# Side-chain swaps in a nanobody against a response regulator

A phenylalanine on a helix of the target, a response regulator from Alphaproteobacteria, marks the site considered here. Glutamates and arginines lie around its aromatic ring, and a short loop leads from the helix into a strand. The binder is a nanobody (VHH).

Target sequence: MGKSVLLIEDEPNIVEAISFILSRDGWSVATHSNGHDANQVIEDKSPDLVILDVMLPGKSGFDILRDLRSVGAKPDLPVLVLTARGQNKDRELAFELGASDFMSKPFSNGEVLATVRRLVAG

Starting binder sequence: EVQLVESGGGLVQPGGSLTLSCAASGSDVSLAYMAWYRQAPGKKRELVAGINGGGRTLYADSVKGRFTISRDNAKNSVYLQMNSLRAEDTAVYYCAVTLGESPGKKHWGQGTLVTVSS

Structure prediction before any mutation:
Amino acid sequence: MGKSVLLIEDEPNIVEAISFILSRDGWSVATHSNGHDANQVIEDKSPDLVILDVMLPGKSGFDILRDLRSVGAKPDLPVLVLTARGQNKDRELAFELGASDFMSKPFSNGEVLATVRRLVAG
Amino acid sequence: EVQLVESGGGLVQPGGSLTLSCAASGSDVSLAYMAWYRQAPGKKRELVAGINGGGRTLYADSVKGRFTISRDNAKNSVYLQMNSLRAEDTAVYYCAVTLGESPGKKHWGQGTLVTVSS
Repeated sequence: MGKSVLLIEDEPNIVEAISFILSRDGWSVATHSNGHDANQVIEDKSPDLVILDVMLPGKSGFDILRDLRSVGAKPDLPVLVLTARGQNKDRELAFELGASDFMSKPFSNGEVLATVRRLVAG
Repeated sequence: EVQLVESGGGLVQPGGSLTLSCAASGSDVSLAYMAWYRQAPGKKRELVAGINGGGRTLYADSVKGRFTISRDNAKNSVYLQMNSLRAEDTAVYYCAVTLGESPGKKHWGQGTLVTVSS
């Protein structure tokens, strides 16, 4: 039984690329493209890892992460935050809110794969 | 009400080492995000290192490879090991915590002075 990833990202080319790379590495990948109901989707899918873009329609990835950790439903769920190249404040805010790791766009495919493996192996 | 007390600051020569400690009281901080900041004279307070409840660490580029943040949950404490110290590391170092019920809001210690001078 493979491990599952939920990718919350609205940029279609990024969704396609990450889904392809992780699927070839044996991951079961589900995708979701907006922030409005992301926390409900996380609950319904019960993934082993969430890859979460900050810039989403409706609700930002930071707000999604805040809600996810504040209710305590999934304190140990690994969350990898993706964002456009941001300032150190964005990295700190992600970790402050409970992110497991942070990656700036653009990123290499190898970087994504290595990070996902490390976070779930963990 | 959480209280943070920093210690371990002092005068050290360039290339030297110091260990800073931050003891928390009034709240259990074992799952909290904790961080060290510093403020040099005439400059804004800046992040040095952070550690979240899951143990993931974050470092400013200027200290990466020289400083190590760690926590000891049994002692409700966080530490900063500072190696290969440079004059530009001279600052007041502050411990900070963000409690889970108030994300984004920091509670601060009083600071401990580190002076790197020959």

Every structure and binding outcome described here is computed rather than measured. Residues are numbered sequentially along each chain, not by an antibody scheme. Each candidate is built from, and compared with, the best design so far, called the reference.

In the starting model, the binder's CDR1 residue Tyr33 lies against target Glu92, Phe95 and Glu96, and its framework residues Tyr37 and Leu47 also meet Glu92. CDR2 faces target Phe95 and the loop beyond it, while CDR3 reaches target Glu96 and Arg66.

## CDR2 beside target Phe95

Relative to the starting design, Arg56→Asn in CDR2 is predicted to strongly favor complex formation. The arginine forms a salt bridge with target Asp101 but also sits near the like charge of target Arg118. The shorter, neutral asparagine rests against target Phe95 and Ser100. The pose shifts: binder Asn52 gains a hydrogen bond to the Phe95 backbone, the backbone of binder Gly104 bonds to target Glu96, and binder Pro103 moves from target Arg66 to Leu97. Relief of repulsion and a closer fit probably outweigh the lost salt bridge. This candidate becomes the reference.

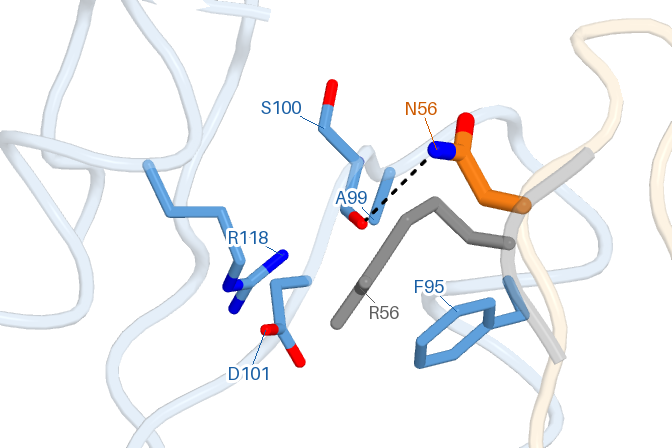
Arg56→Asn is shown with the old side chain in gray, the new one in orange, and target Phe95, Ser100, Asp101 and Arg118 in blue. In every panel, a dashed line is a polar contact in that particular model; only those that persist from model to model count as bonds in the text.

Swap in Leu58→His, also in CDR2, and the nanobody ends up a much weaker binder in the prediction. Leucine lies against target Arg91, Glu92 and Phe95, whereas the histidine candidate cannot be placed reliably on the target. A polar ring is presumably a poor substitute for an aliphatic group that fits against phenylalanine and the carbon stems of charged side chains. Leu58 stays.

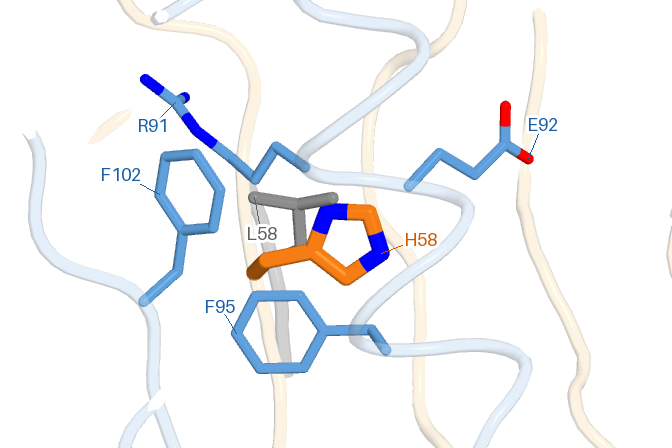
Leu58→His is shown with target Arg91, Glu92, Phe95 and Phe102.

With Thr57→Trp in place in CDR2, predicted binding stays about level. Threonine only grazes target Phe95, and the far larger tryptophan merely brushes Phe95 and Phe102. Nearby, binder Asn52 and Asn56 trade some contacts for others. The position appears too peripheral for the added bulk to matter, and the swap is not carried forward.

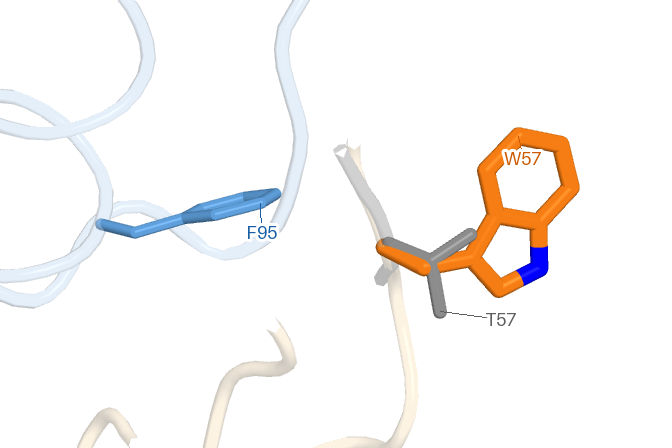
Thr57→Trp is shown near target Phe95, with the old binder laid onto the new pose.

## CDR1 and CDR2 at the helix and its exit loop

For Tyr33→Phe in CDR1 together with Asn56→Gly in CDR2, the model expects binding to fall. Phenylalanine still lies against target Glu92, Phe95 and Glu96 but lacks the hydroxyl that bonds to Glu92, and glycine gives up most of the contact with target Phe95 and Ser100. Binder Pro103 and Gly104 also lose their contacts with target Leu97 and Glu96. Gains elsewhere, including a salt bridge from binder Asp61 to target Arg91, evidently do not compensate. This candidate alone cannot divide the loss between its swaps, and neither is kept.

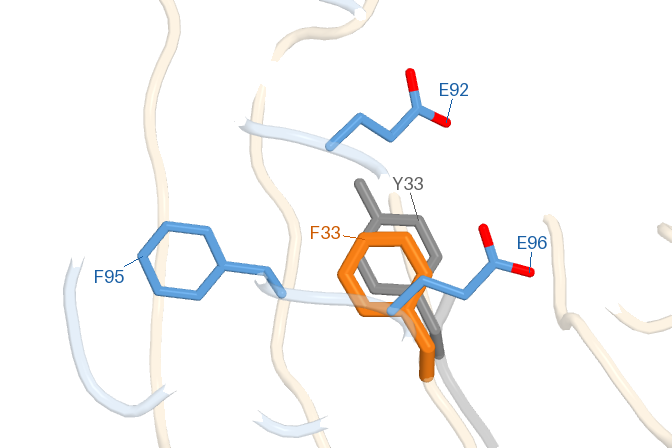
Tyr33→Phe is shown with target Glu92, Phe95 and Glu96.

Relative to the reference, Asn52→Phe in CDR2 seems to strongly disfavor the modelled complex. The asparagine hydrogen-bonds to the target backbone at Phe95 and Ala99, where the helix gives way to the loop. With phenylalanine, no dependable binding arrangement emerges. The ring cannot make these bonds and may also be too large for the space. The reference is unchanged.

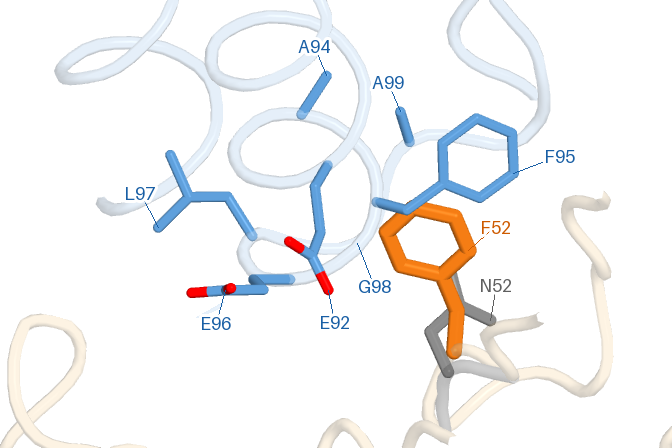
Asn52→Phe is laid onto the earlier design's pose, near target Phe95, Glu96, Gly98 and Ala99.

Swap in Tyr33→Phe alone and the binder is predicted to end up much weaker. The ring keeps its contacts with target Glu92, Phe95 and Glu96, but the hydrogen bond to Glu92 disappears and the pose shifts. Since only a hydroxyl is removed, that group probably helps fix the nanobody's position on the helix. The contacts do not explain why the loss is milder when Asn56→Gly accompanies this swap. Tyr33 is retained.

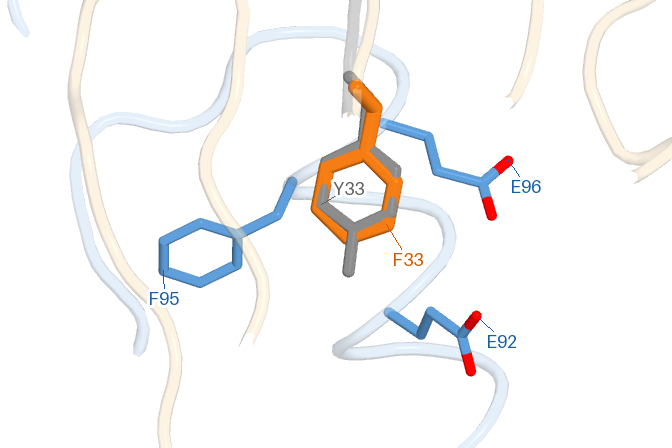
The single swap Tyr33→Phe is shown against target Glu92, Phe95 and Glu96.

With Asn52→Ser in place, computed binding falls sharply. The model finds no convincing placement for this candidate. Serine is polar and can form hydrogen bonds, but it is probably too short to bridge the target backbone at Phe95 and Ala99 as the amide does. Excess bulk therefore cannot be the only hazard at this position, and Asn52 stays.

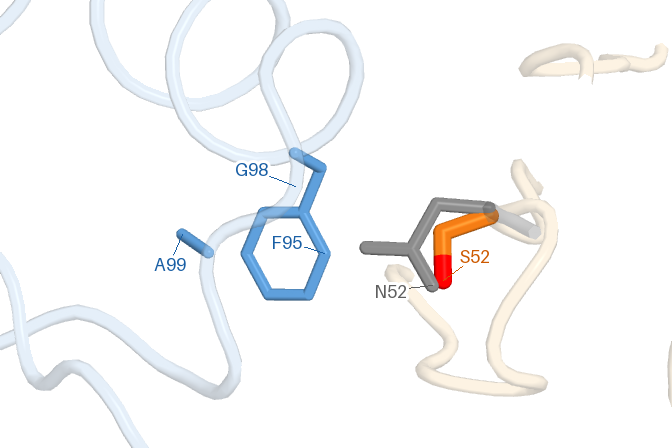
Asn52→Ser is laid onto the earlier design's pose, beside target Phe95, Gly98 and Ala99.

For Tyr33→Arg, the model expects a steep drop in binding. A positive charge might seem suited to target Glu92 and Glu96, yet the candidate has no well-defined position on the target. The flexible arginine apparently cannot replace a ring that lies against both glutamates and Phe95 while presenting a hydroxyl to Glu92. The swap is set aside.

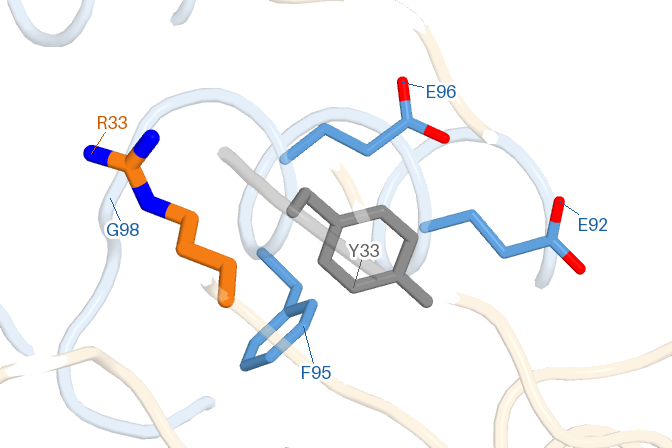
Tyr33→Arg is shown with target Glu92, Phe95, Glu96 and Gly98.

## The glutamate pair and the neighboring loop

Relative to the reference, Lys106→Arg in CDR3 is predicted to disfavor complex formation. Lysine forms salt bridges with target Glu92 and Glu96 in the reference, and arginine preserves both. However, binder Pro103 loses contact with target Leu97. The broader guanidinium group may nudge CDR3 out of position, which suggests that matching the charge is not sufficient. Lys106 remains.

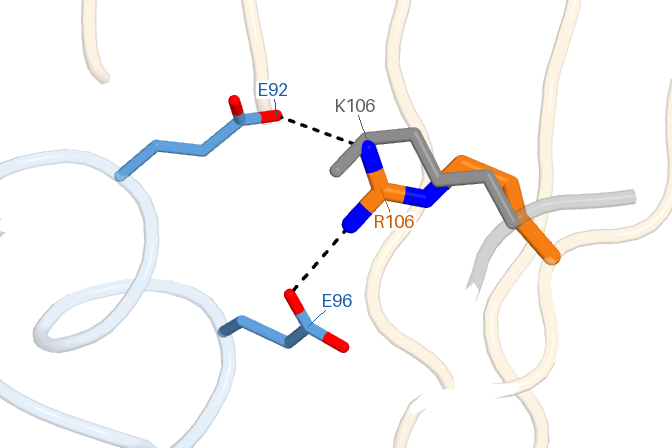
Lys106→Arg is shown with target Glu92 and Glu96.

Swap in Asn52→Asp and Tyr59→His, both in CDR2, and the expected result is a much weaker binder. The complex is too uncertain for new contacts to be read. In the reference, Asn52 bonds to the target backbone, while Tyr59 only skims target Arg91. Aspartate is the likelier cause, since it replaces a hydrogen-bond donor with a negative charge, but the pair alone cannot establish this. Neither swap is adopted.

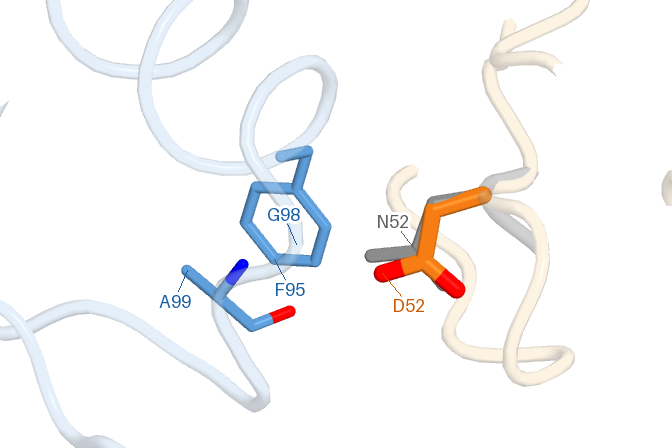
Asn52→Asp is laid onto the earlier design's pose, with target Phe95, Gly98 and Ala99.

With Tyr33→Gln and Asn56→Tyr in place, modelled binding falls steeply. No trustworthy pose remains. Glutamine offers hydrogen bonding but no ring to lay against the target helix, and tyrosine may crowd the spot where asparagine meets target Phe95 and Ser100. Either swap or both could be responsible, and the reference stands.

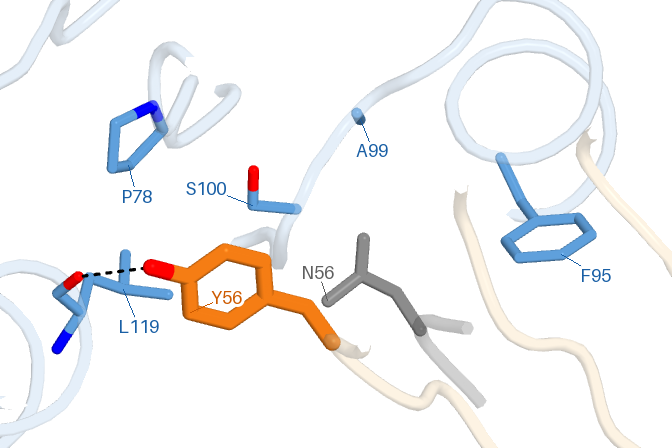
Asn56→Tyr is shown with target Pro78, Phe95, Ala99, Ser100 and Leu119.

## CDR3 and CDR2 around the end of the helix

For Pro103→Val in CDR3, the model expects binding to rise. Proline touches target Leu97, whereas valine lies against both Glu96 and Leu97. The backbone bond from binder Gly104 to Glu96 is lost. In CDR2, Asn52 now rests on target Phe95 and moves a backbone hydrogen bond from Phe95 to Ser100, while Asn56 shifts its packing from target Ser100 to Asp101. The branched side chain plausibly covers the helix end better, and removing proline may let the loop adjust. This candidate becomes the reference.

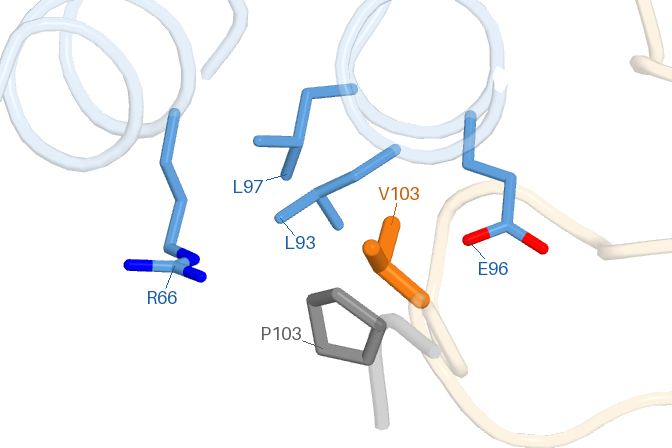
Pro103→Val is shown with target Arg66, Leu93, Glu96 and Leu97.

Relative to this new reference, Asn52→Leu seems to weigh heavily against complex formation in the model. The asparagine contacts target Phe95 and bonds to the backbone of Ala99 and Ser100, while the leucine candidate fails to settle into a credible pose. Leucine is roughly similar in size and branching, so the loss points to the missing polar amide. Asn52 is kept.

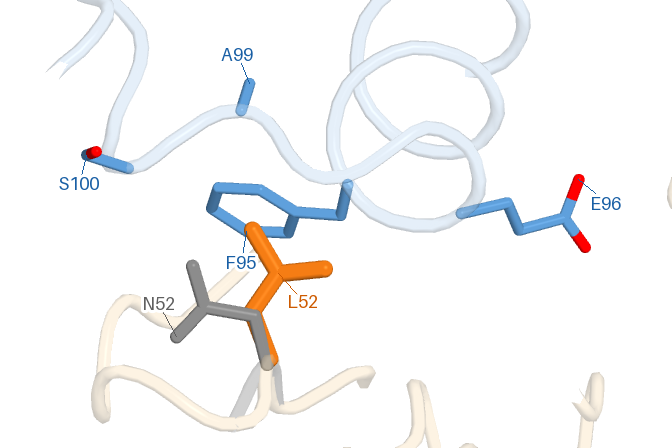
Asn52→Leu is laid onto the earlier design's pose, near target Phe95, Glu96, Ala99 and Ser100.

Swap in Tyr59→His alone and the nanobody is predicted to bind much like the reference. Tyr59 here makes a hydrogen bond through its backbone to target Asn88, and histidine keeps only a glancing contact with that residue. This edge of the interface appears tolerant. The result also supports Asn52→Asp as the main liability in the earlier pair, although the reference has since changed. The histidine is not carried forward.

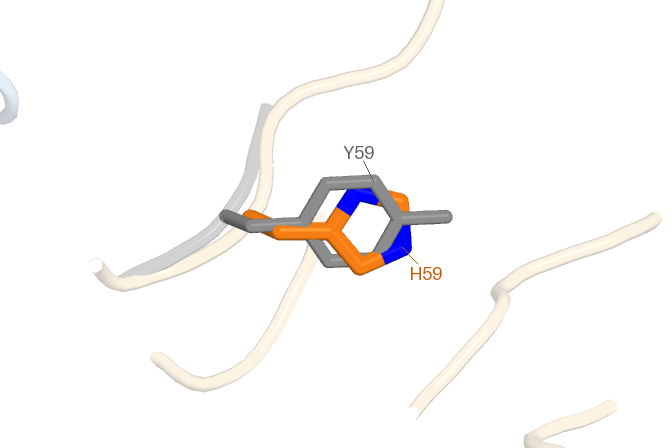
Tyr59→His is shown with no target residue close enough to be drawn.

With Leu99→Phe and Gly100→Ile in place in CDR3, predicted binding rises. Neither original residue has a persistent contact with the target, and the new Phe99 has none either. Ile100, however, reaches target Arg69, Leu97 and Gly98, adding nonpolar surface at the helix end. That packing is a plausible source of the gain, but the swaps are not separated, and phenylalanine could influence the shape of the binder loop. Both enter the reference.

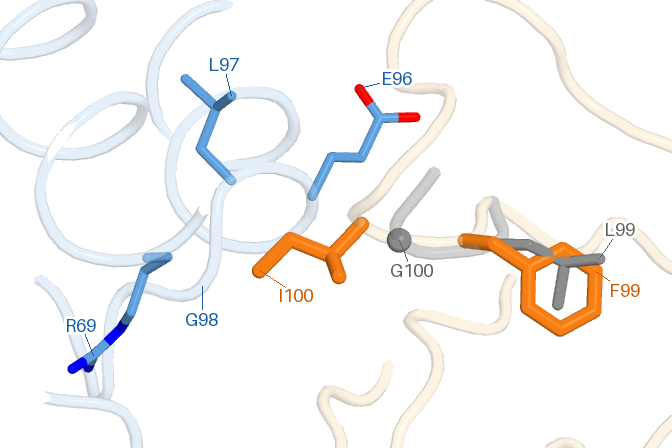
Gly100→Ile and Leu99→Phe are shown with target Arg69, Glu96, Leu97 and Gly98.

## The three CDRs across the site

For Tyr33→Asn in CDR1 combined with Val103→Asn in CDR3, the model expects binding to fall by a wide margin. It cannot position this candidate with any certainty. Asparagine at position 33 lacks the ring and probably the reach to target Glu92, while at position 103 it puts a polar group where valine meets target Glu96 and Leu97. Their separate effects are unresolved, and both are dropped.

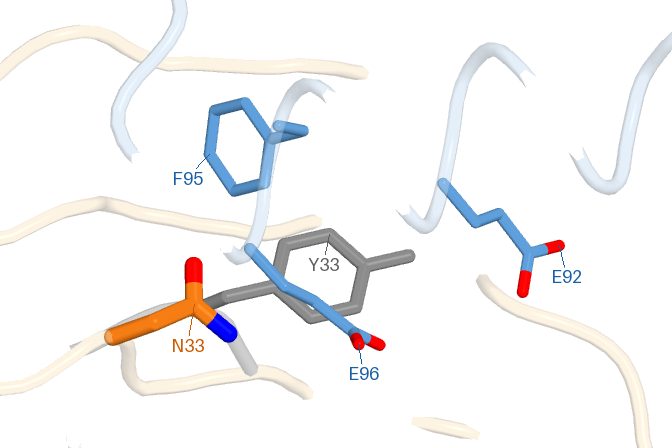
Tyr33→Asn is shown with target Glu92, Phe95 and Glu96.

Relative to the reference that now carries Phe99 and Ile100, Asn52→Leu is again predicted to strongly disfavor the complex. No reliable pose is found, and leucine has no means of bonding to the target backbone at Ala99 and Ser100. The added CDR3 packing apparently cannot make up for the amide. The reference is unchanged.

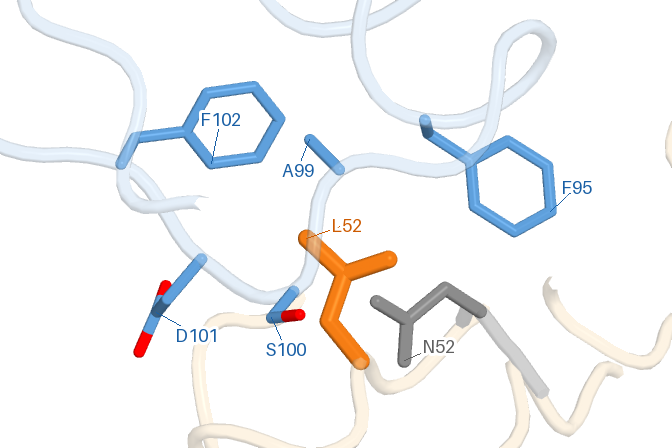
Asn52→Leu is shown with target Phe95, Ala99, Ser100, Asp101 and Phe102.

Swap in Tyr33→Phe and Ile100→Asp and the binder ends up far weaker in the computed complex. Phenylalanine stays against target Phe95 and Glu96 but loses both its hydrogen bond and its packing with Glu92. Aspartate gives up the contacts with target Arg69, Leu97 and Gly98 and forms no lasting salt bridge to that arginine. The pose shifts, and binder Asn52 and Asn56 return to earlier contacts. Both swaps may contribute, and neither is kept.

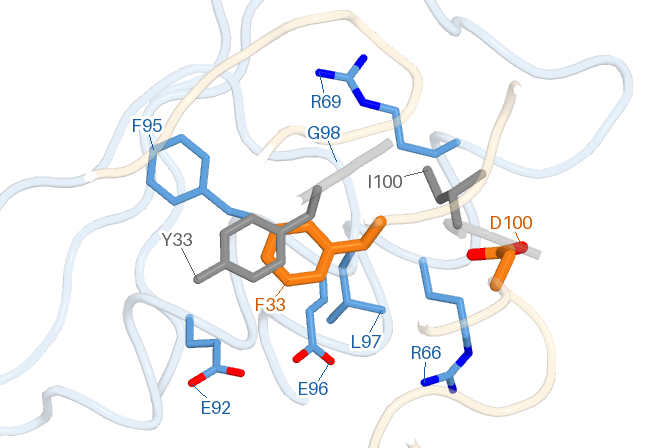
Tyr33→Phe and Ile100→Asp are shown with target Arg69, Glu92, Phe95, Glu96, Leu97 and Gly98.

## The interface as a whole

The best design overall carries Arg56→Asn, Leu99→Phe, Gly100→Ile and Pro103→Val. It is predicted to bind far better than the starting design, with moderate confidence in the modelled interface.

Final binder sequence: EVQLVESGGGLVQPGGSLTLSCAASGSDVSLAYMAWYRQAPGKKRELVAGINGGGNTLYADSVKGRFTISRDNAKNSVYLQMNSLRAEDTAVYYCAVTFIESVGKKHWGQGTLVTVSS

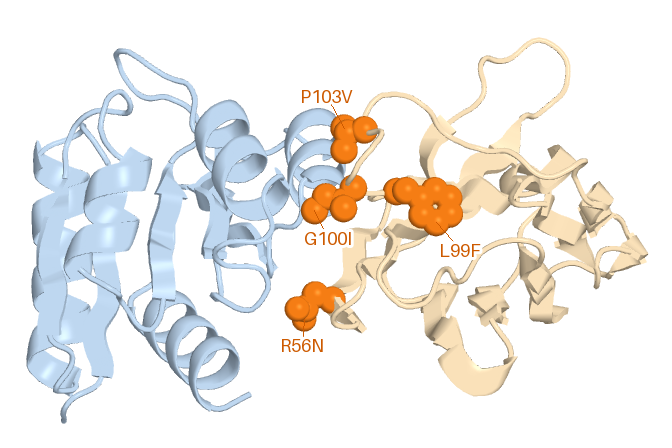
The whole final complex is shown with the target in pale blue, the binder in pale orange, and the side chains that differ from the start as orange spheres.

The predictions favor a binder that surrounds target Phe95 while supplying well-placed hydrogen bonds on either side. At binder position 33 they prefer tyrosine, with its ring on the helix and its hydroxyl on target Glu92. At position 52 they prefer asparagine, whose amide bonds to the target loop backbone. Leucine suits position 58, against target Phe95 and Phe102. A compact, neutral asparagine suits position 56, where in the final model it bonds to target Arg118 and the Ser100 backbone.

The target's glutamates have further polar partners in the favored design: binder Tyr37 for Glu92, and binder Thr98 and Lys106 for Glu96. Of these, only position 106 is varied, and lysine fares better than arginine. Near target Leu97, the predictions favor branched nonpolar side chains on CDR3, namely Val103 and Ile100, the latter assessed only alongside Phe99.

The predictions argue against removing the binder's Tyr33 hydroxyl, replacing Asn52 with a smaller, nonpolar or probably acidic residue, putting histidine at position 58, and placing an arginine at position 56 beside target Arg118. Polar residues at binder positions 100 and 103 are suspect, though they appear only together with Tyr33 swaps. Binder positions 57 and 59 tolerate the swaps tried but offer no predicted gain.